Client: The target is a nitroreductase family deazaflavin-dependent oxidoreductase from Actinomycetes.

Target sequence: MFDGTRARRSPSPMARTRWHPPERFFNAANRLVRPLLRSRLHPLVSGRLMLLTYEGAKSGRTFAIPVAYYRPAPGEVWAFGARTGWMSNFRNRRTVRLRLRGREVRAEATAVEDREEVARLLEELVQRKGPGAIRDPFVGFPRDRHPTHEEAVAAADRVRIARFHLSAKR

Starting binder: MKKLKDMTEDELYDLLKELFNELESVVRKYFKSLIEEGEGSKDSKKYAKEIESLFKKLVKAVKAFFKKS

This is the structural model for those sequences.
């Protein structure tokens, strides 16, 4: 029996929060940010946030959510999220629409759910972009040095990665 | 301090930039305090109140901006 078959996970900080006012507030804020991302005011937020539009895997409903994004390489965009929620829609590759810096583009989205692969990808992003590149507080990396492997593994208990490969057409 | 209705579109845009930068900073501190100190800490409650205040200012400024033609 390998140690990896029974890895302990730290709960998400949001999952451990029992009082609720920030969640309702962030839901209301998302209702503000969606129209901002679609408007000429998008430069206020579009350097850090994109609008992800997708169809729910179970419901078939269309969702449009603001998410923070990272650009590890040309034509590739990443977003971090909890294991549950919107991330679960991308266990199989799906086409989505992204509104990036005021432009609509199509992308193929897949979720990376394997904890060791998530840890490697987080380390790779910092390797490519330098310390402080990942600003997600749930990743929680130091801003003035590279994370240790142990820090990346711990972050991989809190986040999953959605990878978006942008269409060659707009 | 100049009232929102008296600001030009450019002045409102600059105000919005300042408010969003401040909000980003406080949101980061809020989540850091949740991770390091846990929910319900003095710091996390303080930052939650600051986020609410900034959000209210942002809503007002956005409304004022779109009232300019």
């Amino acid at each position: 029996m390998f140690d990896g078959t029974r890895a302990r996970r730290s709960p998400s900080p949001m999952a451990r929060t029992r009082w609720h006012p920030p969640e309702r507030f962030f839901n209301a804020a998302n209702r503000l940010v969606r129209p901002l991302l679609r408007s000429r005011l998008h430069p206020l937020v579009s350097g850090r946030l994109m609008l992800l539009t997708y169809e729910g895997a179970k419901s078939g409903r269309t969702f449009a959510i603001p998410v923070a994004y990272y650009r590890p390489a040309p034509g590739e965009v990443w977003a971090f999220g909890a294991r549950t929620g919107w991330m679960s829609n991308f266990r199989n590759r799906r086409t989505v629409r992204l509104r990036l810096r005021g432009r609509e583009v199509r992308a193929e989205a897949t979720a990376v759910e394997d904890r060791e692969e998530v840890a490697r990808l987080l380390e790779e992003l910092v390797q490519r972009k330098g310390p402080g590149a990942i600003r997600d507080p749930f990743v929680g990396f130091p801003r003035d040095r590279h994370p240790t492997h142990e820090e990346a593994v711990a972050a991989a208990d809190r986040v999953r990665i959605a990878r978006f490969h942008l269409s060659a057409k707009r | 301090m100049k009232k929102l209705k008296d600001m030009t579109e450019d002045e409102l845009y600059d105000l919005l930039k300042e408010l969003f930068n401040e909000l980003e900073s406080v949101v980061r501190k809020y989540f850091k305090s949740l991770i390091e100190e846990g929910e319900g800490s003095k710091d996390s409650k303080k930052y939650a109140k600051e986020i609410e205040s900034l959000f209210k200012k942002l809503v007002k400024a956005v409304k004022a901006f779109f009232k300019k033609s």

Consultant: Every structure and effect on binding here comes from prediction, not laboratory measurement.

Client: Does changing the binder's E to Q at position 24 loosen its hold?

Consultant: No, the predicted hold is about the same. Salt bridges to target R48 and R135 give way to a hydrogen bond with R48, which may compensate. The starting binder remains the reference, our best so far.

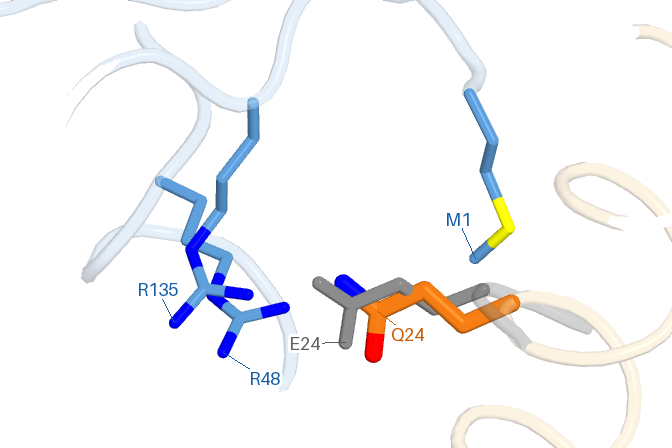
E to Q at position 24 near target R48 and R135, with the old side chain gray, the new orange and target residues blue. Here and below, any dashes link polar atoms that lie close in one sampled model; only those that persist from model to model count as bonds in the text.

Client: Does Y to W at position 30 undermine the reference?

Consultant: No, it improves predicted binding and is kept. The larger ring stays against target P22 but leaves W19, so the contacts alone don't explain the gain.

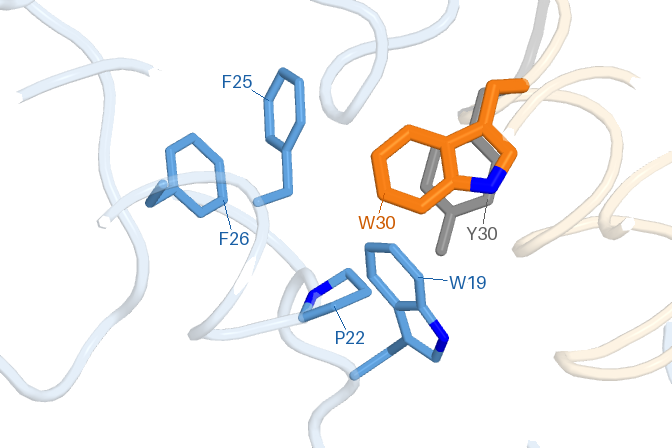
Y to W at position 30, near target W19, P22 and F25.

Client: Would Y to F at position 13, L to I at 16, L to V at 34 and F to Y at 65 compromise the hold?

Consultant: Yes, severely, with no reliable binding arrangement predicted. Three of the original residues lie against target L41, but no single substitution can be blamed.

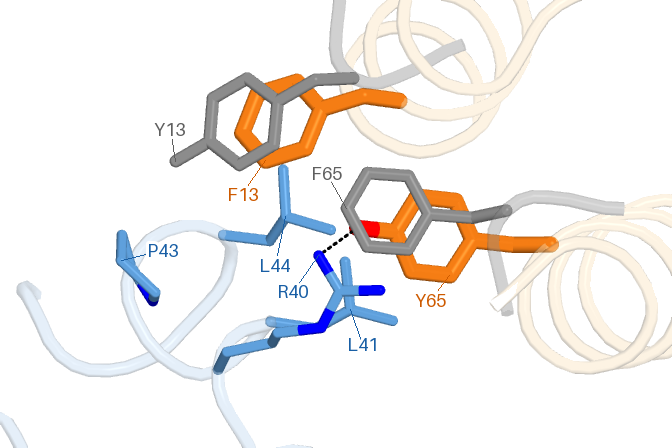
Y to F at position 13 and F to Y at 65, near target R40, L41 and L44.

Client: Do R to L at position 28 and V to I at 62 weaken the grip?

Consultant: No, the modelled grip tightens, and both are kept. L28 rests on target P137 and removes a positive charge near target R143, while I62 reaches target L32 as well as L36. Either could help.

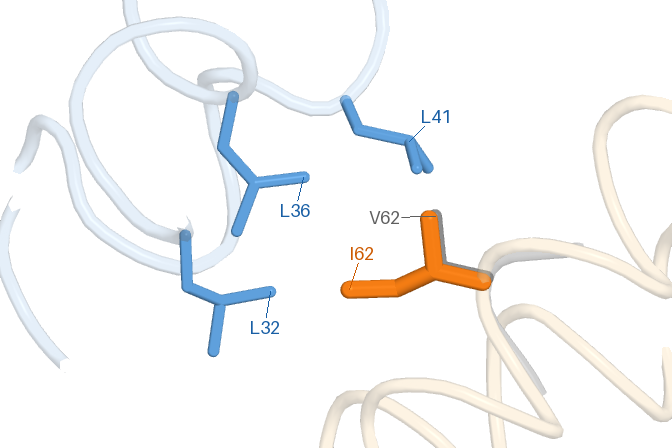
V to I at position 62, near target L32 and L36.

Client: Do E to G at position 24, F to Y at 31, L to I at 34 and E to A at 39 set the reference back?

Consultant: Yes, predicted binding falls sharply. G24 cannot pair with target R48, and Y31 leaves target F26 and P137. Both losses are plausible causes.

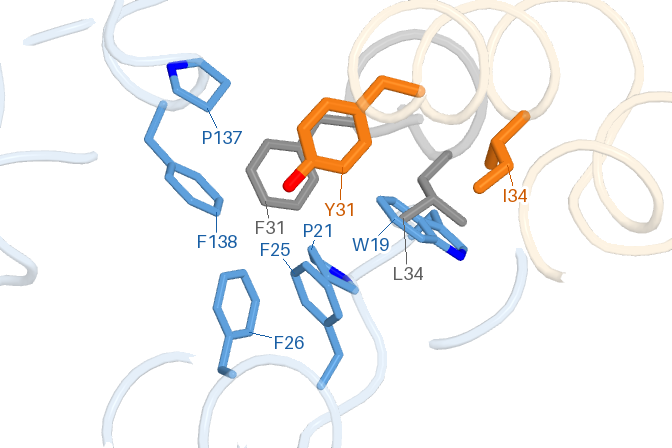
F to Y at position 31 and L to I at 34, near target W19, F26 and P137.

Client: Would L to A at position 16 and F to Y at 65 jeopardize binding?

Consultant: Yes, badly: the prediction finds no dependable placement. Both original residues touch target L41, and both candidates with Y65 have now lost their footing, which casts suspicion on it.

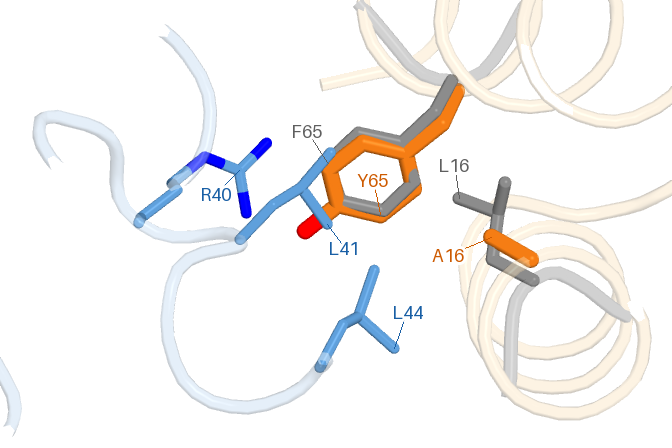
L to A at position 16 and F to Y at 65, overlaid on the earlier pose near target R40, L41 and L44.

Client: Do S to D at position 25, I to R at 35, I to S at 51 and F to H at 65 reduce the hold?

Consultant: No, the computed hold is firmer, making this the reference. The binder shifts, and D25 forms a salt bridge with target R135. R35 hydrogen-bonds to the target backbone at P137 and G140, despite the like charge of R158 nearby. S51 and H65 still touch target F25 and L41, respectively. The credit cannot be divided.

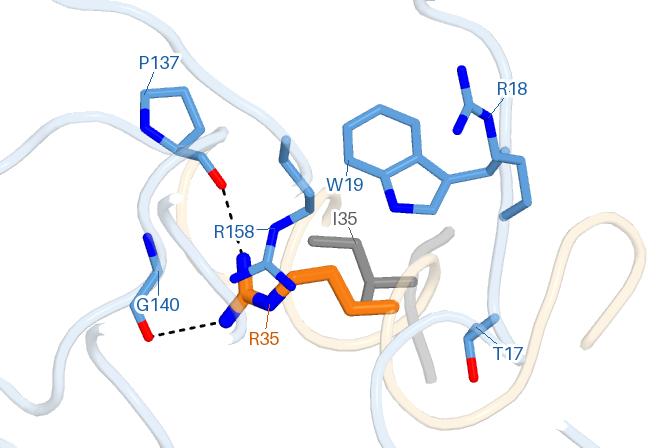
I to R at position 35, near target P137, G140 and R158.

Client: Do E to M at position 24 and E to N at 36 undercut that?

Consultant: Yes, heavily, in the prediction. Position 36 has no stable contact either way, so the likelier cause is M24, which forfeits the salt bridges to target R48 and R135 and lacks glutamine's hydrogen bonding.

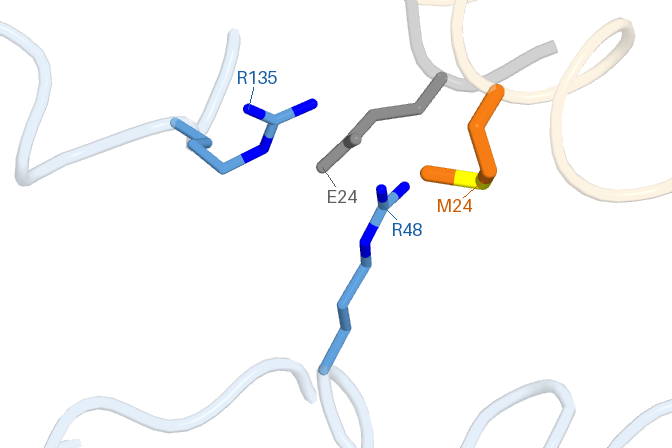
E to M at position 24, near target R48 and R135.

Client: Would W to F at position 30, L to R at 34, E to R at 36 and F to M at 55 compromise the hold?

Consultant: Yes, it is expected to be far weaker. F30 loses target P22 and F25, and M55 loses target A28 and L32. Thinner hydrophobic packing may contribute, as may extra positive charge against an arginine-rich target.

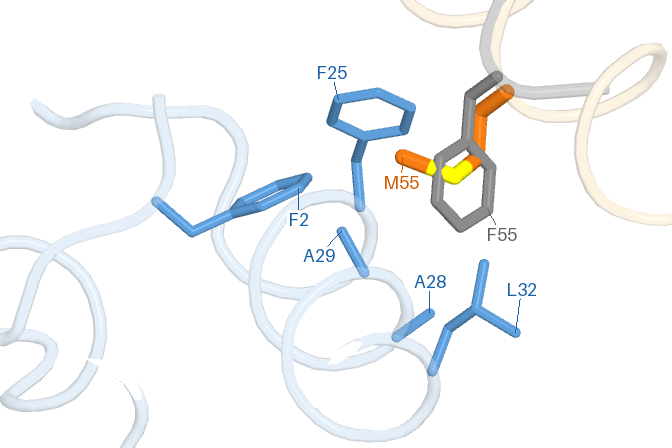
F to M at position 55, near target F25, A28, A29 and L32.

Client: Do Y to M at position 13, E to F at 24, L to V at 28 and F to V at 55 loosen the grip?

Consultant: Yes, the predicted grip weakens. M13 preserves its contacts, but F24 trades salt bridges for packing. The short valines seem to underfill their sites: V28 only grazes target P137, and V55 retains just target F25.

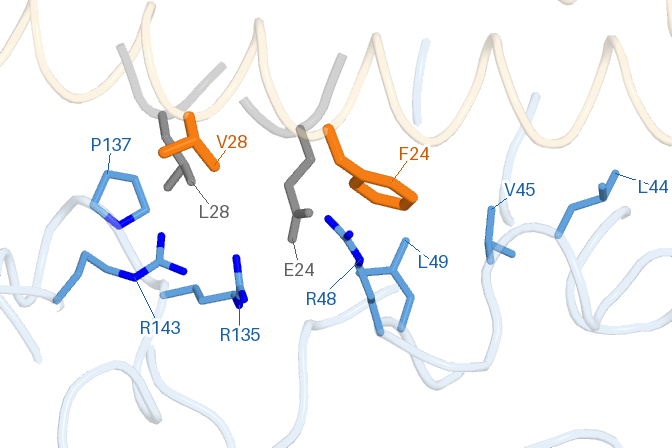
E to F at position 24 and L to V at 28, near target R48, R135 and P137.

Client: Does D to E at position 25 undermine the reference?

Consultant: No, it keeps pace in the prediction. The longer acid pairs with target R143 as well as R135, without evident benefit, so D25 stays.

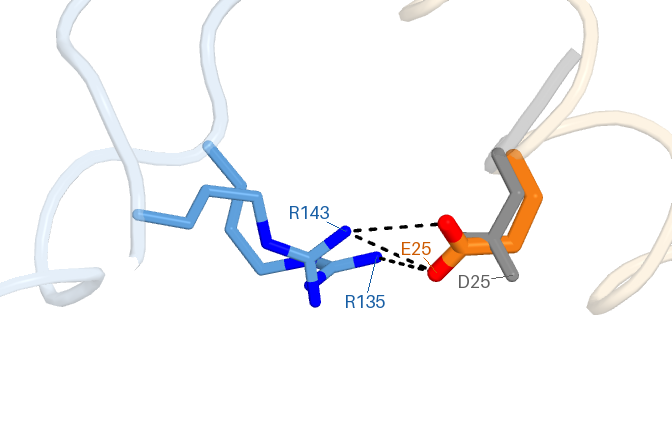
D to E at position 25, near target R135 and R143.

Client: Would F to L at position 55 cost the binder some hold?

Consultant: Unlikely; the modelled hold tightens, and L55 is kept. It covers target F25, A28 and A29 while giving up L32. Leucine may fit this helix face more comfortably, though the contacts don't establish why.

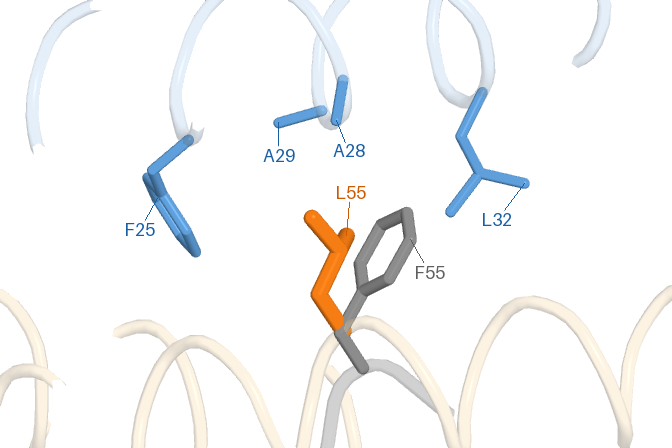
F to L at position 55, near target F25, A28, A29 and L32.

Client: Does L to F at position 58 reduce the hold?

Consultant: Yes, predicted binding drops. The ring gains packing on target L32 and L36, but the binder's F20 leaves target L36 and L44, perhaps crowded out.

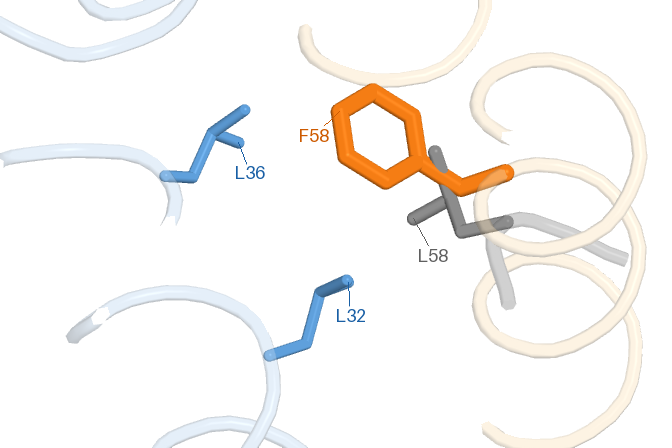
L to F at position 58, near target L32 and L36.

Client: Do F to S at position 31 and L to F at 55 erode the reference's binding?

Consultant: Yes, computed binding is poorer. S31 hydrogen-bonds to the target backbone but abandons target F26 and F138. Position 55 also reverts to a less favored residue, so serine's share is uncertain.

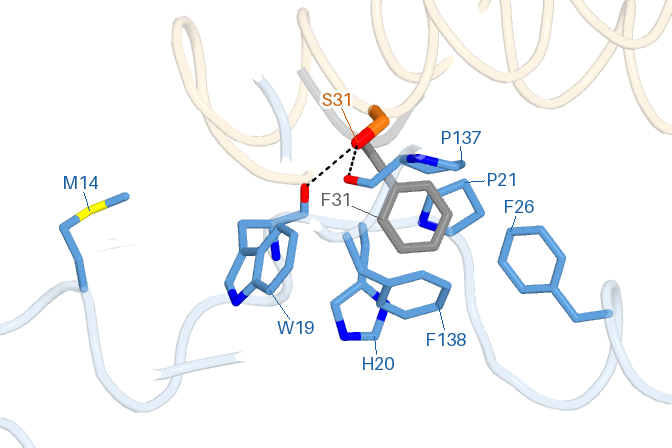
F to S at position 31, near target W19, F26, P137 and F138.

Client: Would Y to E at position 13, D to P at 25, F to Y at 31 and E to L at 39 compromise binding?

Consultant: Yes, greatly, by prediction. E13 gains a salt bridge to target R40 but loses L44, and Y31 loses target F138. P25 gives up the bridge to target R135 and may distort the binder's first helix.

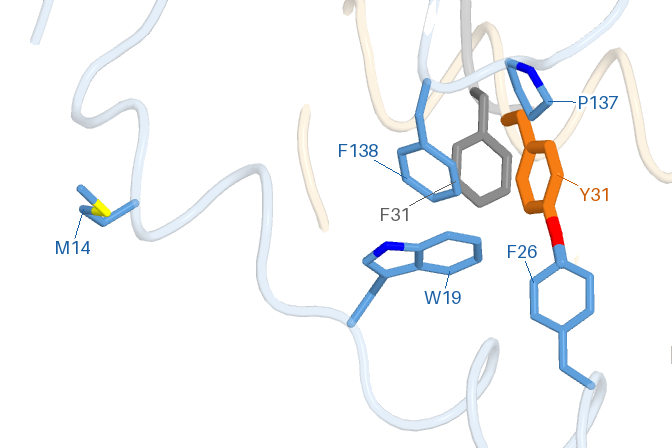
F to Y at position 31, near target F26, P137 and F138.

Client: Do L to A at position 16 and E to P at 39 weaken the hold?

Consultant: No, the expected hold is much the same, so the reference stands. A16 still meets target L44, and loop position 39 has little contact to lose. This suggests Y65 is the greater problem in its earlier pairing with A16.

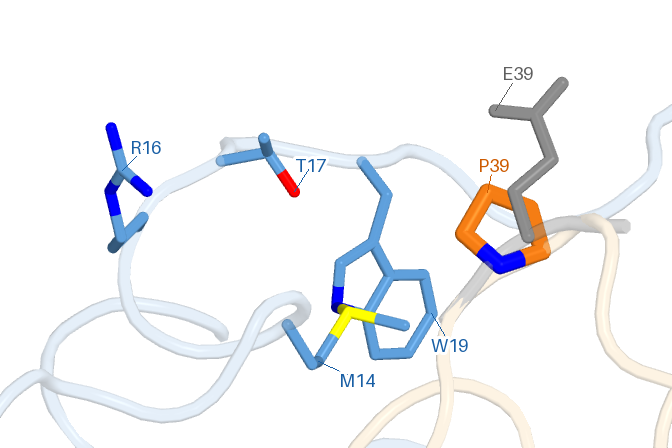
E to P at position 39, near target R16, T17 and W19.

Client: Do L to M at position 16, L to Q at 23, E to I at 24 and H to Y at 65 undermine the reference?

Consultant: Yes, the predicted loss is large. I24 has no salt bridges, and polar Q23 withdraws from target F25. Y65 hydrogen-bonds to target R40, yet again belongs to a poor candidate.

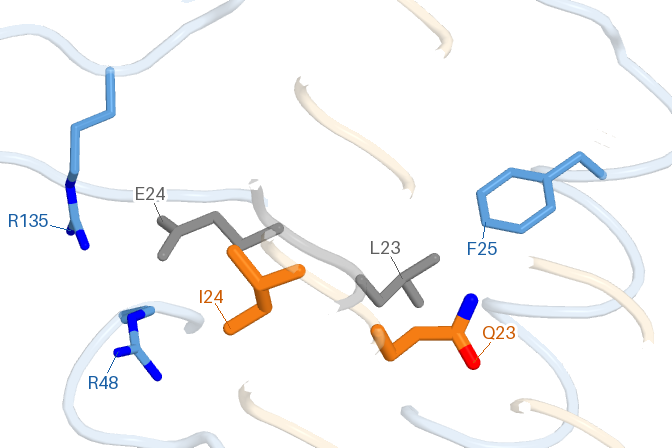
L to Q at position 23 and E to I at 24, near target F25, R48 and R135.

Client: Would E to P at position 39, E to Y at 52, V to A at 59 and F to L at 66 compromise the hold?

Consultant: Unlikely; the predicted hold strengthens, and all are kept. Y52 lies against target F25 and hydrogen-bonds to its backbone, while the binder's N21 gains a hydrogen bond to target R48. P39 and A59 only brush the target, and L66 leaves target L41. Y52 is a plausible contributor but is never tested alone.

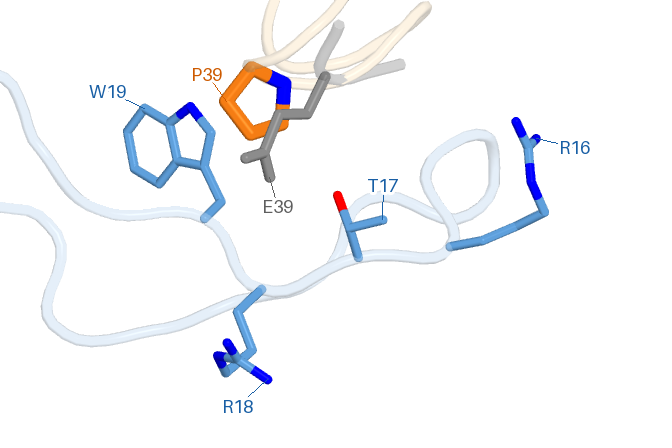
E to P at position 39, near target T17, R18 and W19.

Client: Which design is best overall?

Consultant: That last candidate, predicted to bind far better than the start, with a confidently modelled interface: MKKLKDMTEDELYDLLKELFNELEDVVLKWFKSLREEGPGSKDSKKYAKESYSLLKKLAKAIKAHLKKS

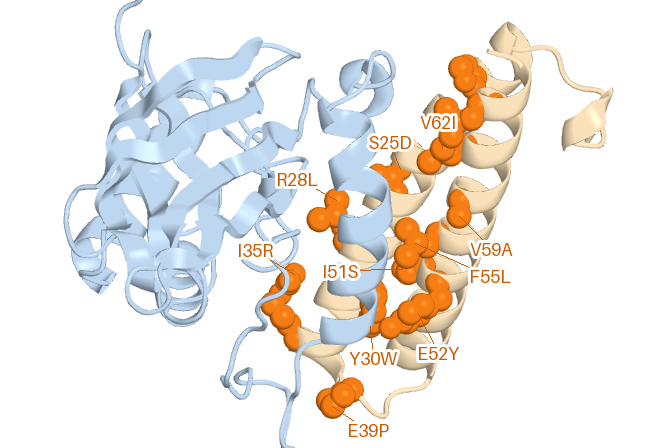
The final complex, with the target pale blue, the binder pale orange and side chains differing from the start as orange spheres.

Client: What does this target want from a binder?

Consultant: The predictions favor well-fitted hydrophobic packing with polar partners for the target's arginines. Binder Y13, F20 and I62 cover the target's L32, L36, L41 and L44, and L55 suits the helix face at F25, A28 and A29. Binder W30 and F31 engage the region around target P22, F26 and F138, with L28 on P137.

Facing target R48 and R135, binder position 24 does best with E or Q, and position 25 accepts either acid. R35 and Y52 add backbone hydrogen bonds, though their benefit is seen only in combinations.

The predictions disfavor extra bulk at 58 and prefer L to F at 55. With less certainty, since other substitutions accompany them, they also argue against glycine or hydrophobic residues at 24, Y or S at 31, and Y at 65.